Client: The target is the DUF3991 domain-containing protein from Gemmiger sp.: MGKYQKNIEAARRITVMQYLETYHPGELVRKTDREYCTRTHDSLIITPANGFFHWFSHHVGGNNAIDYLTKVEGMDFVSAVRLLNEMTPVVVSFQPAKAAPAKLHEPRPFTLPTPDRNAEAVAAYLMHRGISPKVLRFCVNSKILYQTTRGSYRNCVFVGKDEHGVARCAFQRGCQGTFRGDVSGSQKQYGFLISAED

The starting minibinder is: MELVNEFRDVYELMLYLALDGDSGAFRNFLFYIVSQLRKKLSKGKLSKEELEDIKESIEEFVEKLKSKGKDKYAEEFERAFKAVFGR

Backbone model:
Amino acid sequence: MGKYQKNIEAARRITVMQYLETYHPGELVRKTDREYCTRTHDSLIITPANGFFHWFSHHVGGNNAIDYLTKVEGMDFVSAVRLLNEMTPVVVSFQPAKAAPAKLHEPRPFTLPTPDRNAEAVAAYLMHRGISPKVLRFCVNSKILYQTTRGSYRNCVFVGKDEHGVARCAFQRGCQGTFRGDVSGSQKQYGFLISAED
Amino acid sequence: MELVNEFRDVYELMLYLALDGDSGAFRNFLFYIVSQLRKKLSKGKLSKEELEDIKESIEEFVEKLKSKGKDKYAEEFERAFKAVFGR
């Protein structure tokens, strides 16, 4: 059994709730005495007693953070394991996480992920997908597109700004896989929303 | 003229987002564009010619989205601007 198998085993011990509390603070919302949902996907139900989750609208589920990252956030398996291994020394004490009782459906503060000093990986990623440098330069200069880092992985951040220049919502997409999702606390604007489950 | 060109730049990235299924990111850029348009309209900073150029760009992009099979995105894009123009 090599180092890779030990890394997988360590990552399997991390629950969805531990992952969300570390990387998406405020995403867990208490729905009932025994169930949580995510603020982004209210049909994604997490059961603290066993650590299972089920995303009813998409008919997927799992029992650990690897399953969540791959099935919900679209990250490839190797990348998910690597990300969770970067957490593992902090979360060694294991039990199925019981989130502290959260106030039901309370809005979470909106905080943009910290920008990296440059957007080189984001620009390379999007240029490879056919986006012209002129377009990327405009979006970065307007601060509606930027780069952030989660663990050792870089993400594109796509920001919605209101007419006063204030960021009200943001969406992330990984440069090294299929990770994507709303930033915690993103505000829905009446009449402009397309379902995130699309 | 400058605003419509900025919108067309954002449309290029929005098309990629629609094709890749990143509805959250698409929605955020739609919100940005609508907000910029509202800001310019409230300040009276758009000529009739600039406004017509923007309307034309919106119609062109709606048709582009439909031509790529992204009718849901096209409908939402179009609906966002109907509220702005009172249609």

Consultant: All structures here are modeled, so every effect on binding is a prediction, not a measurement.

Client: The first trial puts Glu12Pro in the binder. What happens?

Consultant: Glu12, in helix 1, hydrogen-bonds to the target's Ser132 backbone and touches Val135. The mutation is expected to reduce affinity greatly. The binder docks differently, with proline against target Ile131, probably because proline both removes that bond and disturbs the helix.

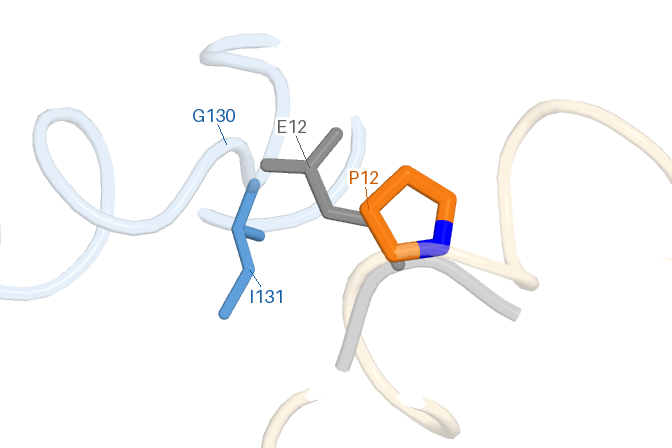
Glu12Pro near target Gly130 and Ile131, with the old binder overlaid on the new pose (old side chain gray, new orange, target residues blue). Only one of the repeated predictions is pictured each time, with dashes for its possible hydrogen bonds; the text goes by what most predictions agree on, which may be fewer bonds.

Client: What about Phe31Ala?

Consultant: Phe31, in helix 2, rests against target Gly160, Lys161, Asp162 and Arg168. Alanine is expected to reduce affinity sharply. No reliable docking emerges, which suggests a methyl group is too small for this surface.

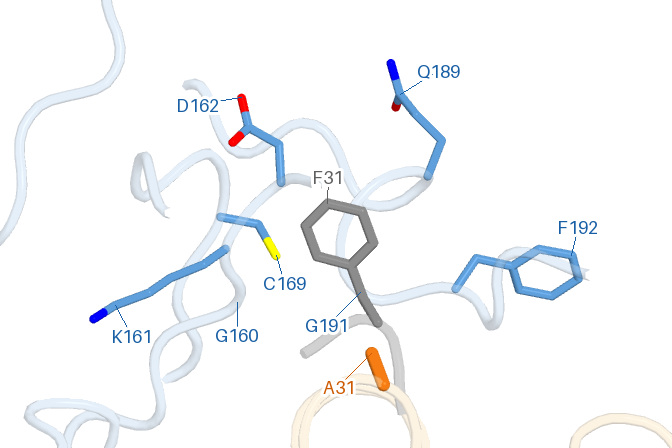
Phe31Ala beside target Gly160, Lys161 and Asp162.

Client: And Glu6Asn, Glu12Lys and Leu17Ile together?

Consultant: In helix 1, Glu6 touches target Phe138, Glu12 meets Ser132 and Val135, and Leu17 lies against Phe158. The set is expected to reduce affinity greatly. The binder's placement is uncertain, so contacts cannot show which mutation is responsible.

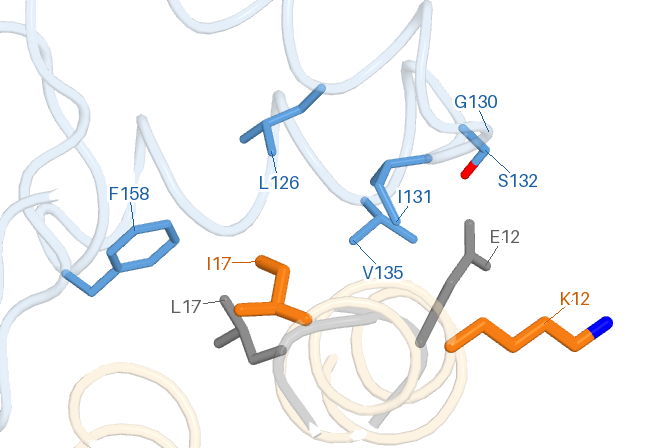
Glu12Lys and Leu17Ile overlaid on the parent pose, near target Ser132, Val135 and Phe158.

Client: How does Tyr16Pro fare?

Consultant: Tyr16, in helix 1, covers target Leu126, Arg129 and Ile131. A large reduction in affinity is expected, with no well-defined complex. Proline likely costs both the ring's packing and a backbone hydrogen bond within the helix.

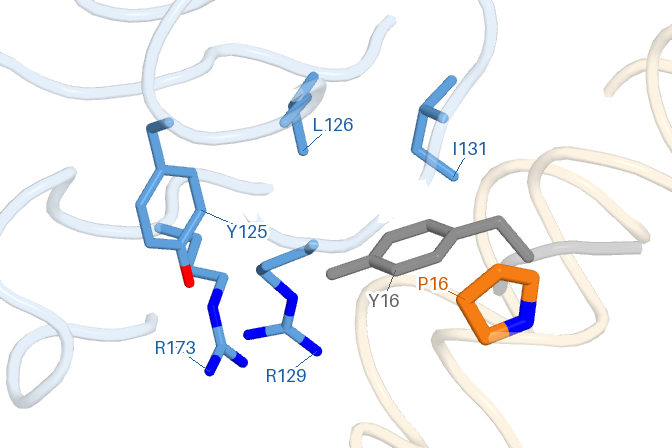
Tyr16Pro beside target Leu126, Arg129 and Ile131.

Client: What about Ala25Ile, Lys39Arg and Arg79Thr?

Consultant: In helix 2, Ala25 sits against target Phe158 and Phe171, and Lys39 touches target Glu163. Arg79, in helix 4, has no lasting partner on the target. Together they are expected to reduce affinity severely, and the docking is unresolved. Isoleucine may crowd the two rings, but this trial does not isolate it.

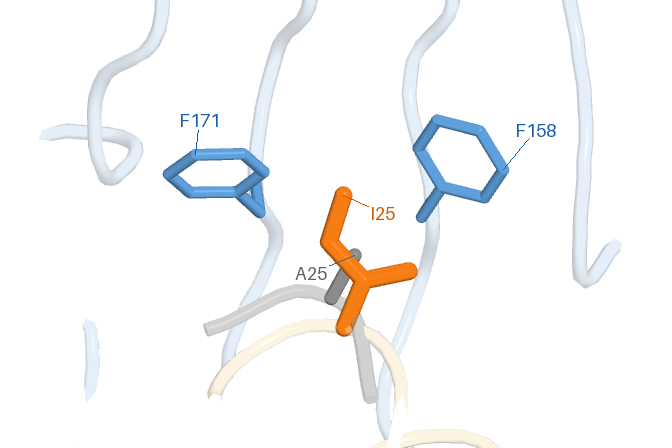
Ala25Ile beside target Phe158 and Phe171.

Client: And Glu6Val, Asp20Trp and Asn28Tyr?

Consultant: Glu6 touches target Phe138. Asp20, in helix 1, forms salt bridges with target Arg173 and Arg180, plus a backbone hydrogen bond to the latter. Asn28, in helix 2, hydrogen-bonds to the target's Phe158 backbone and touches Cys169. This combination is expected to reduce affinity greatly. No dependable complex appears. Bulky rings plausibly disrupt those polar contacts, though the three effects cannot be separated.

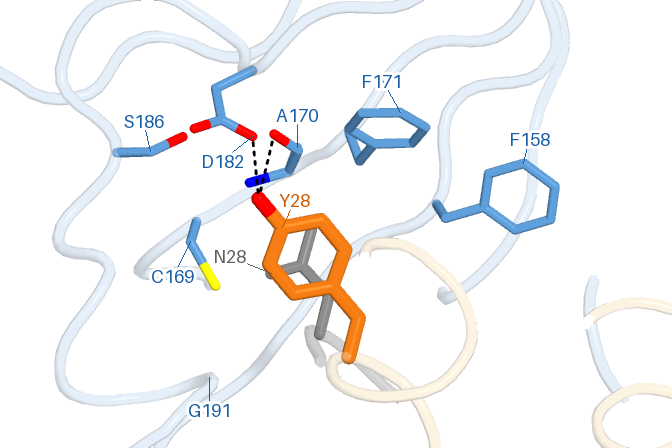
Asn28Tyr near target Phe158, Cys169 and Phe171.

Client: What does Ala25Arg do alone?

Consultant: Alanine's methyl group tucks against target Phe158 and Phe171. Arginine is expected to reduce affinity sharply, leaving the binding mode undefined. The space probably suits only a small side chain, which would also fit the trial containing isoleucine.

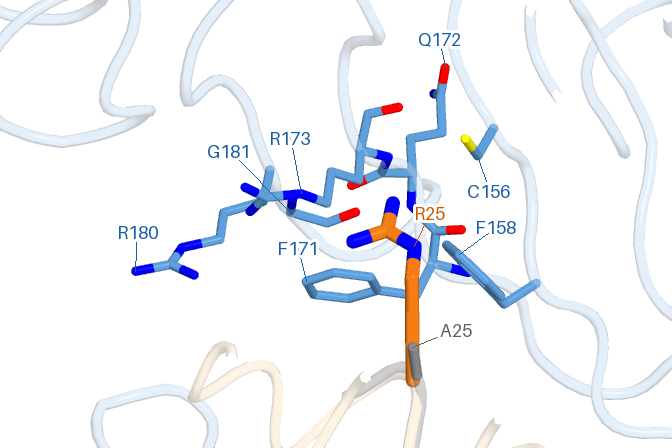
Ala25Arg overlaid on the parent pose, near target Phe158, Phe171 and Arg173.

Client: How about Leu13Ala, Phe31Ile and Lys72Leu?

Consultant: Leu13, in helix 1, touches target Ile131, and Phe31 covers the target patch around Gly160. Lys72, in helix 4, makes no consistent target contact. Affinity is expected to fall steeply. The binder shifts: Ala13 still meets Ile131, but Ile31 moves to target Phe192. Binder Tyr16 loses target Leu126, and binder Asn28 loses target Cys169. The reshaped side chains at 13 and 31 may seat the helices less well.

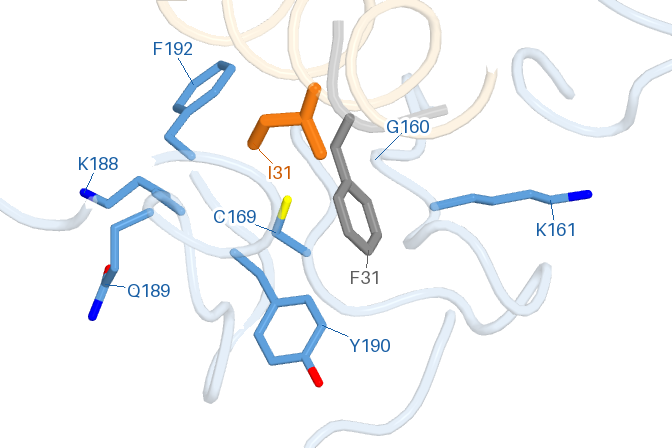
Phe31Ile near target Gly160, Cys169 and Phe192.

Client: And Phe31Tyr?

Consultant: This adds a hydroxyl to the ring lying on target Gly160, Lys161, Asp162 and Arg168. It is expected to reduce affinity. Tyrosine keeps those partners and adds target Tyr190, while binder Asp22 loses target Phe171. The hydroxyl may be awkward to accommodate, so an added contact need not be a gain.

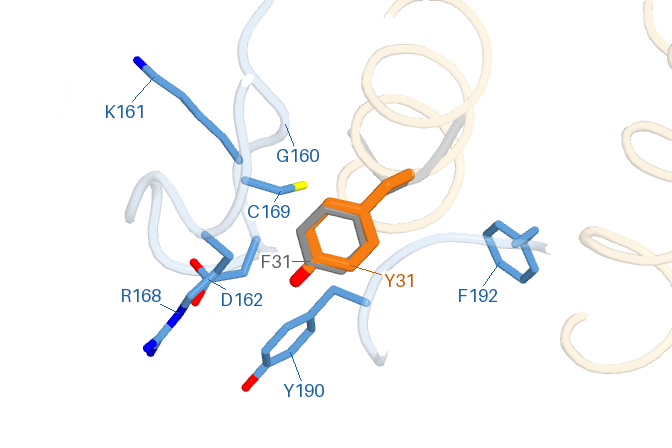
Phe31Tyr beside target Gly160, Arg168 and Tyr190.

Client: What about Asp22Tyr, Arg27Leu and Phe31Thr?

Consultant: Asp22, in the loop after helix 1, touches target Phe171 and pairs with the charges of Arg173 and Arg180. In helix 2, Arg27 touches target Phe192 and Phe31 covers the Gly160 patch. The trio is expected to reduce affinity greatly, and no clear docking remains. Lost salt bridges and reduced packing at 31 could both contribute.

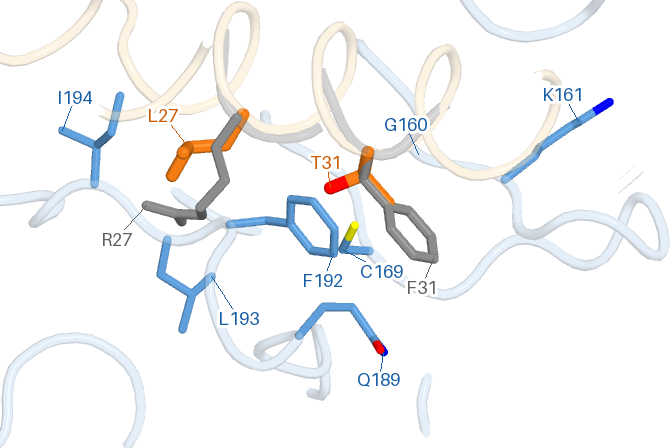
Phe31Thr and Arg27Leu overlaid on the parent pose, near target Gly160, Lys161 and Phe192.

Client: What does Asp9Leu do?

Consultant: Asp9, in helix 1, forms a salt bridge with target Lys134 and touches Val135. The mutation is expected to enhance affinity and joins the parent sequence. Leucine lies against target Lys134, Val135 and Phe138, although binder Glu12 loses its bond to target Ser132. Nonpolar packing, perhaps aided by leucine's preference for helices, seems to outweigh the lost polar contacts.

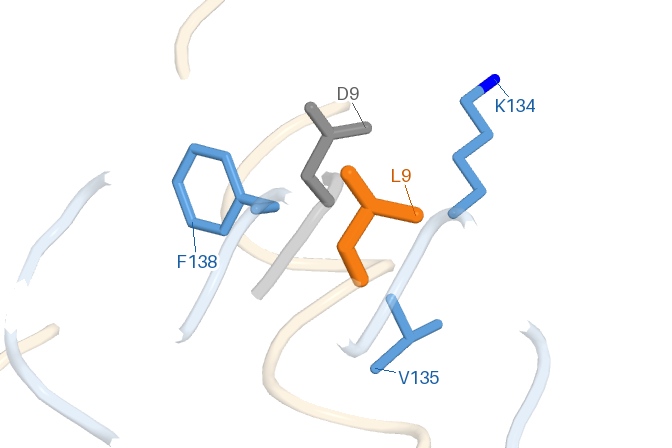
Asp9Leu beside target Lys134, Val135 and Phe138.

Client: And Leu19Lys, Asp20Glu and Phe31Met?

Consultant: Leu19, in helix 1, has no regular target partner. Asp20 pairs with target Arg173 and Arg180, and Phe31 covers the Gly160 patch. The set is expected to enhance affinity, so all three enter the parent sequence.

Lys19 stays off the interface, and Glu20 keeps the backbone bond to Arg180 but loses the salt bridges. Met31 contacts target Gly160, Lys161, Cys169 and Tyr190. Binder Asn28 gains target Val159 and Gly160, while binder Lys39 leaves target Glu163. Flexible methionine may let helix 2 settle better, but no single mutation can take the credit.

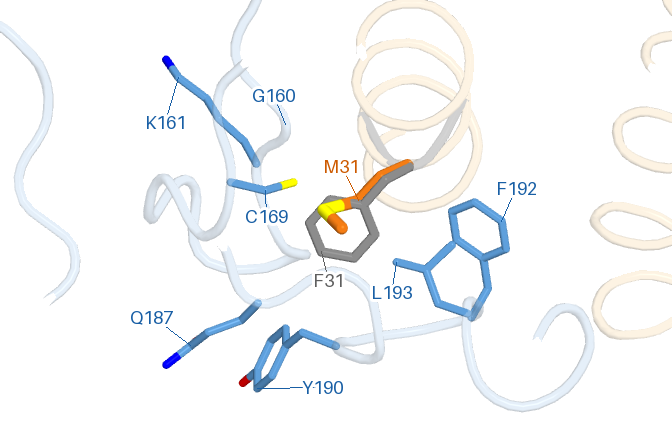
Phe31Met beside target Gly160, Lys161, Cys169 and Tyr190.

Client: How does Glu6Gln fare?

Consultant: Glu6 leans on target Phe138. Affinity is expected to stay about the same, so the parent sequence stands. Glutamine keeps that contact, and binder Lys39 regains target Glu163. The packing at position 6 apparently does not need a charge.

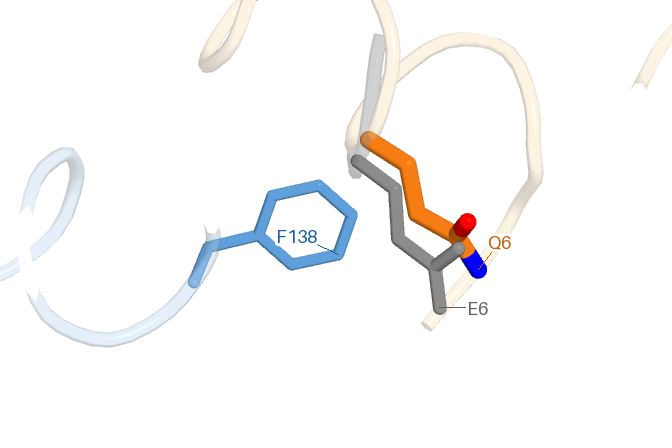
Glu6Gln beside target Phe138.

Client: What about Ser42Arg?

Consultant: Ser42, in helix 2, has no persistent contact with the target. Expected affinity is essentially unchanged, and the mutation is not kept. Arginine forms a salt bridge with target Glu163, but the cost of shedding water and ordering a long side chain may cancel the benefit.

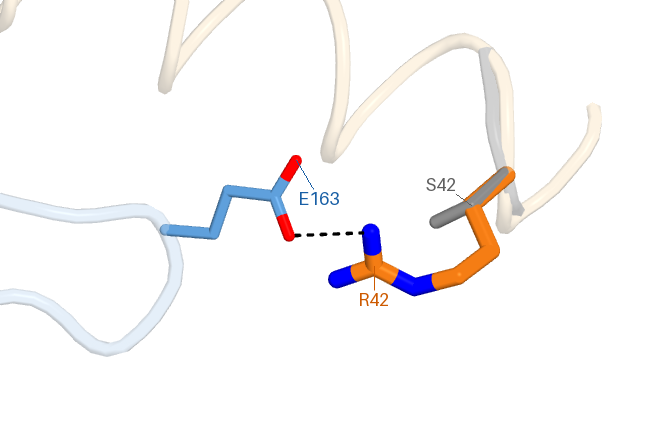
Ser42Arg beside target Glu163.

Client: And Met31Ala?

Consultant: Met31 contacts target Gly160, Lys161, Cys169 and Tyr190. Shortening it is expected to reduce affinity, so methionine stays. Alanine only grazes target Lys161 and Phe192, again suggesting that this position needs enough bulk to fill the patch.

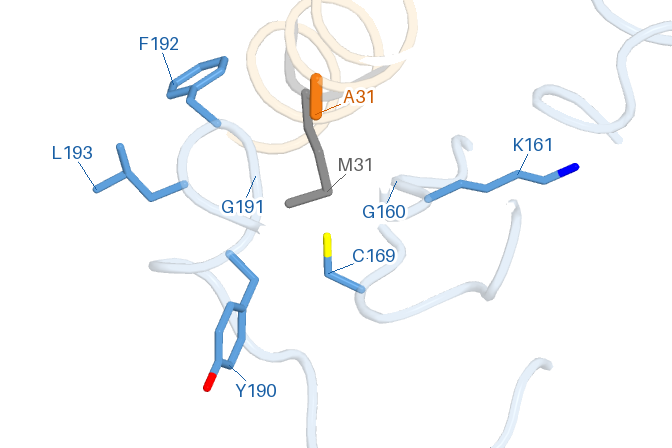
Met31Ala near target Lys161, Tyr190 and Phe192.

Client: What about Tyr16Phe, Met31Leu and Gly86Asn?

Consultant: Tyr16 covers target Leu126, Arg129 and Ile131, Met31 fills the Gly160 patch, and Gly86, in helix 4, lacks a stable target contact. Affinity is expected to remain similar, and the parent sequence is retained.

Phe16 keeps the same partners, Leu31 touches target Gly160, Lys161 and Tyr190, and Asn86 stays off the interface. Binder Leu13 gains target Cys139, and binder Asn28 loses target Val159. Binder Glu20 gains a salt bridge to target Arg129 and contact with Arg173. The hydroxyl at 16 looks dispensable and leucine at 31 acceptable, though opposing effects could cancel.

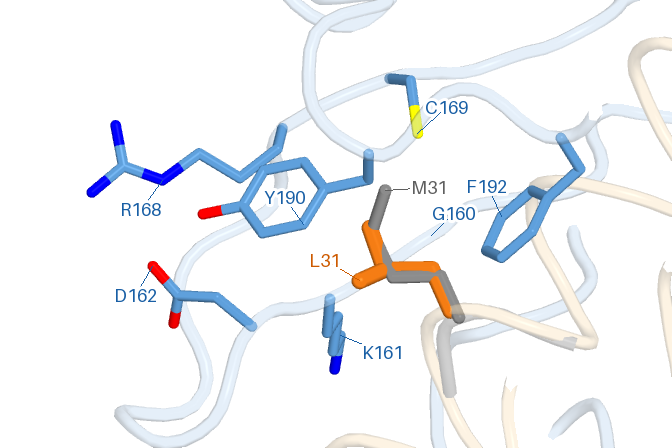
Met31Leu beside target Gly160, Lys161 and Tyr190.

Client: Which design is best overall?

Consultant: The one carrying Asp9Leu, Leu19Lys, Asp20Glu and Phe31Met. These mutations are expected to enhance affinity over the start, and the interface is modeled with confidence. Its sequence is: MELVNEFRLVYELMLYLAKEGDSGAFRNFLMYIVSQLRKKLSKGKLSKEELEDIKESIEEFVEKLKSKGKDKYAEEFERAFKAVFGR

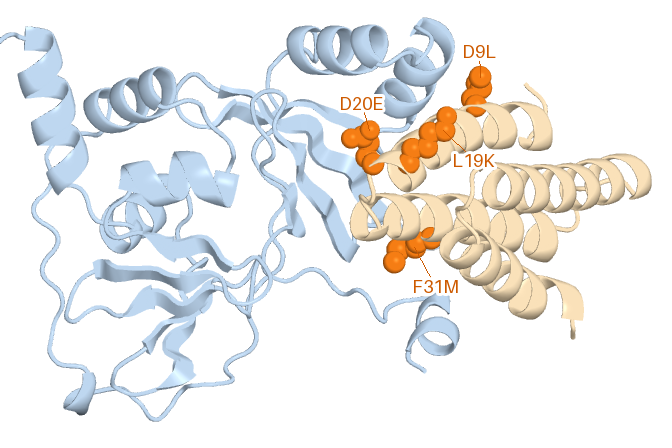
The final complex, with the target pale blue, the binder pale orange and the side chains that differ from the start as orange spheres.

Client: So what does this target want from a binder?

Consultant: The predictions favor two helices with closely fitting nonpolar side chains. On binder helix 1, that means leucine at 9 against target Val135 and Phe138, and an aromatic ring at 16 against target Leu126, Arg129 and Ile131. On helix 2, they favor a small alanine at 25 against target Phe158 and Phe171, and methionine, or possibly leucine, at 31.

The best design also retains binder Leu13 and Leu17 for packing, Asp22 facing the target's arginines and Asn28 bonding to its backbone, although these change only alongside other mutations.

The predictions argue against proline in helix 1, bulk at 25, and alanine or tyrosine at 31. A new salt bridge from position 42 brings no clear expected gain, so fit appears to matter more than simply adding contacts.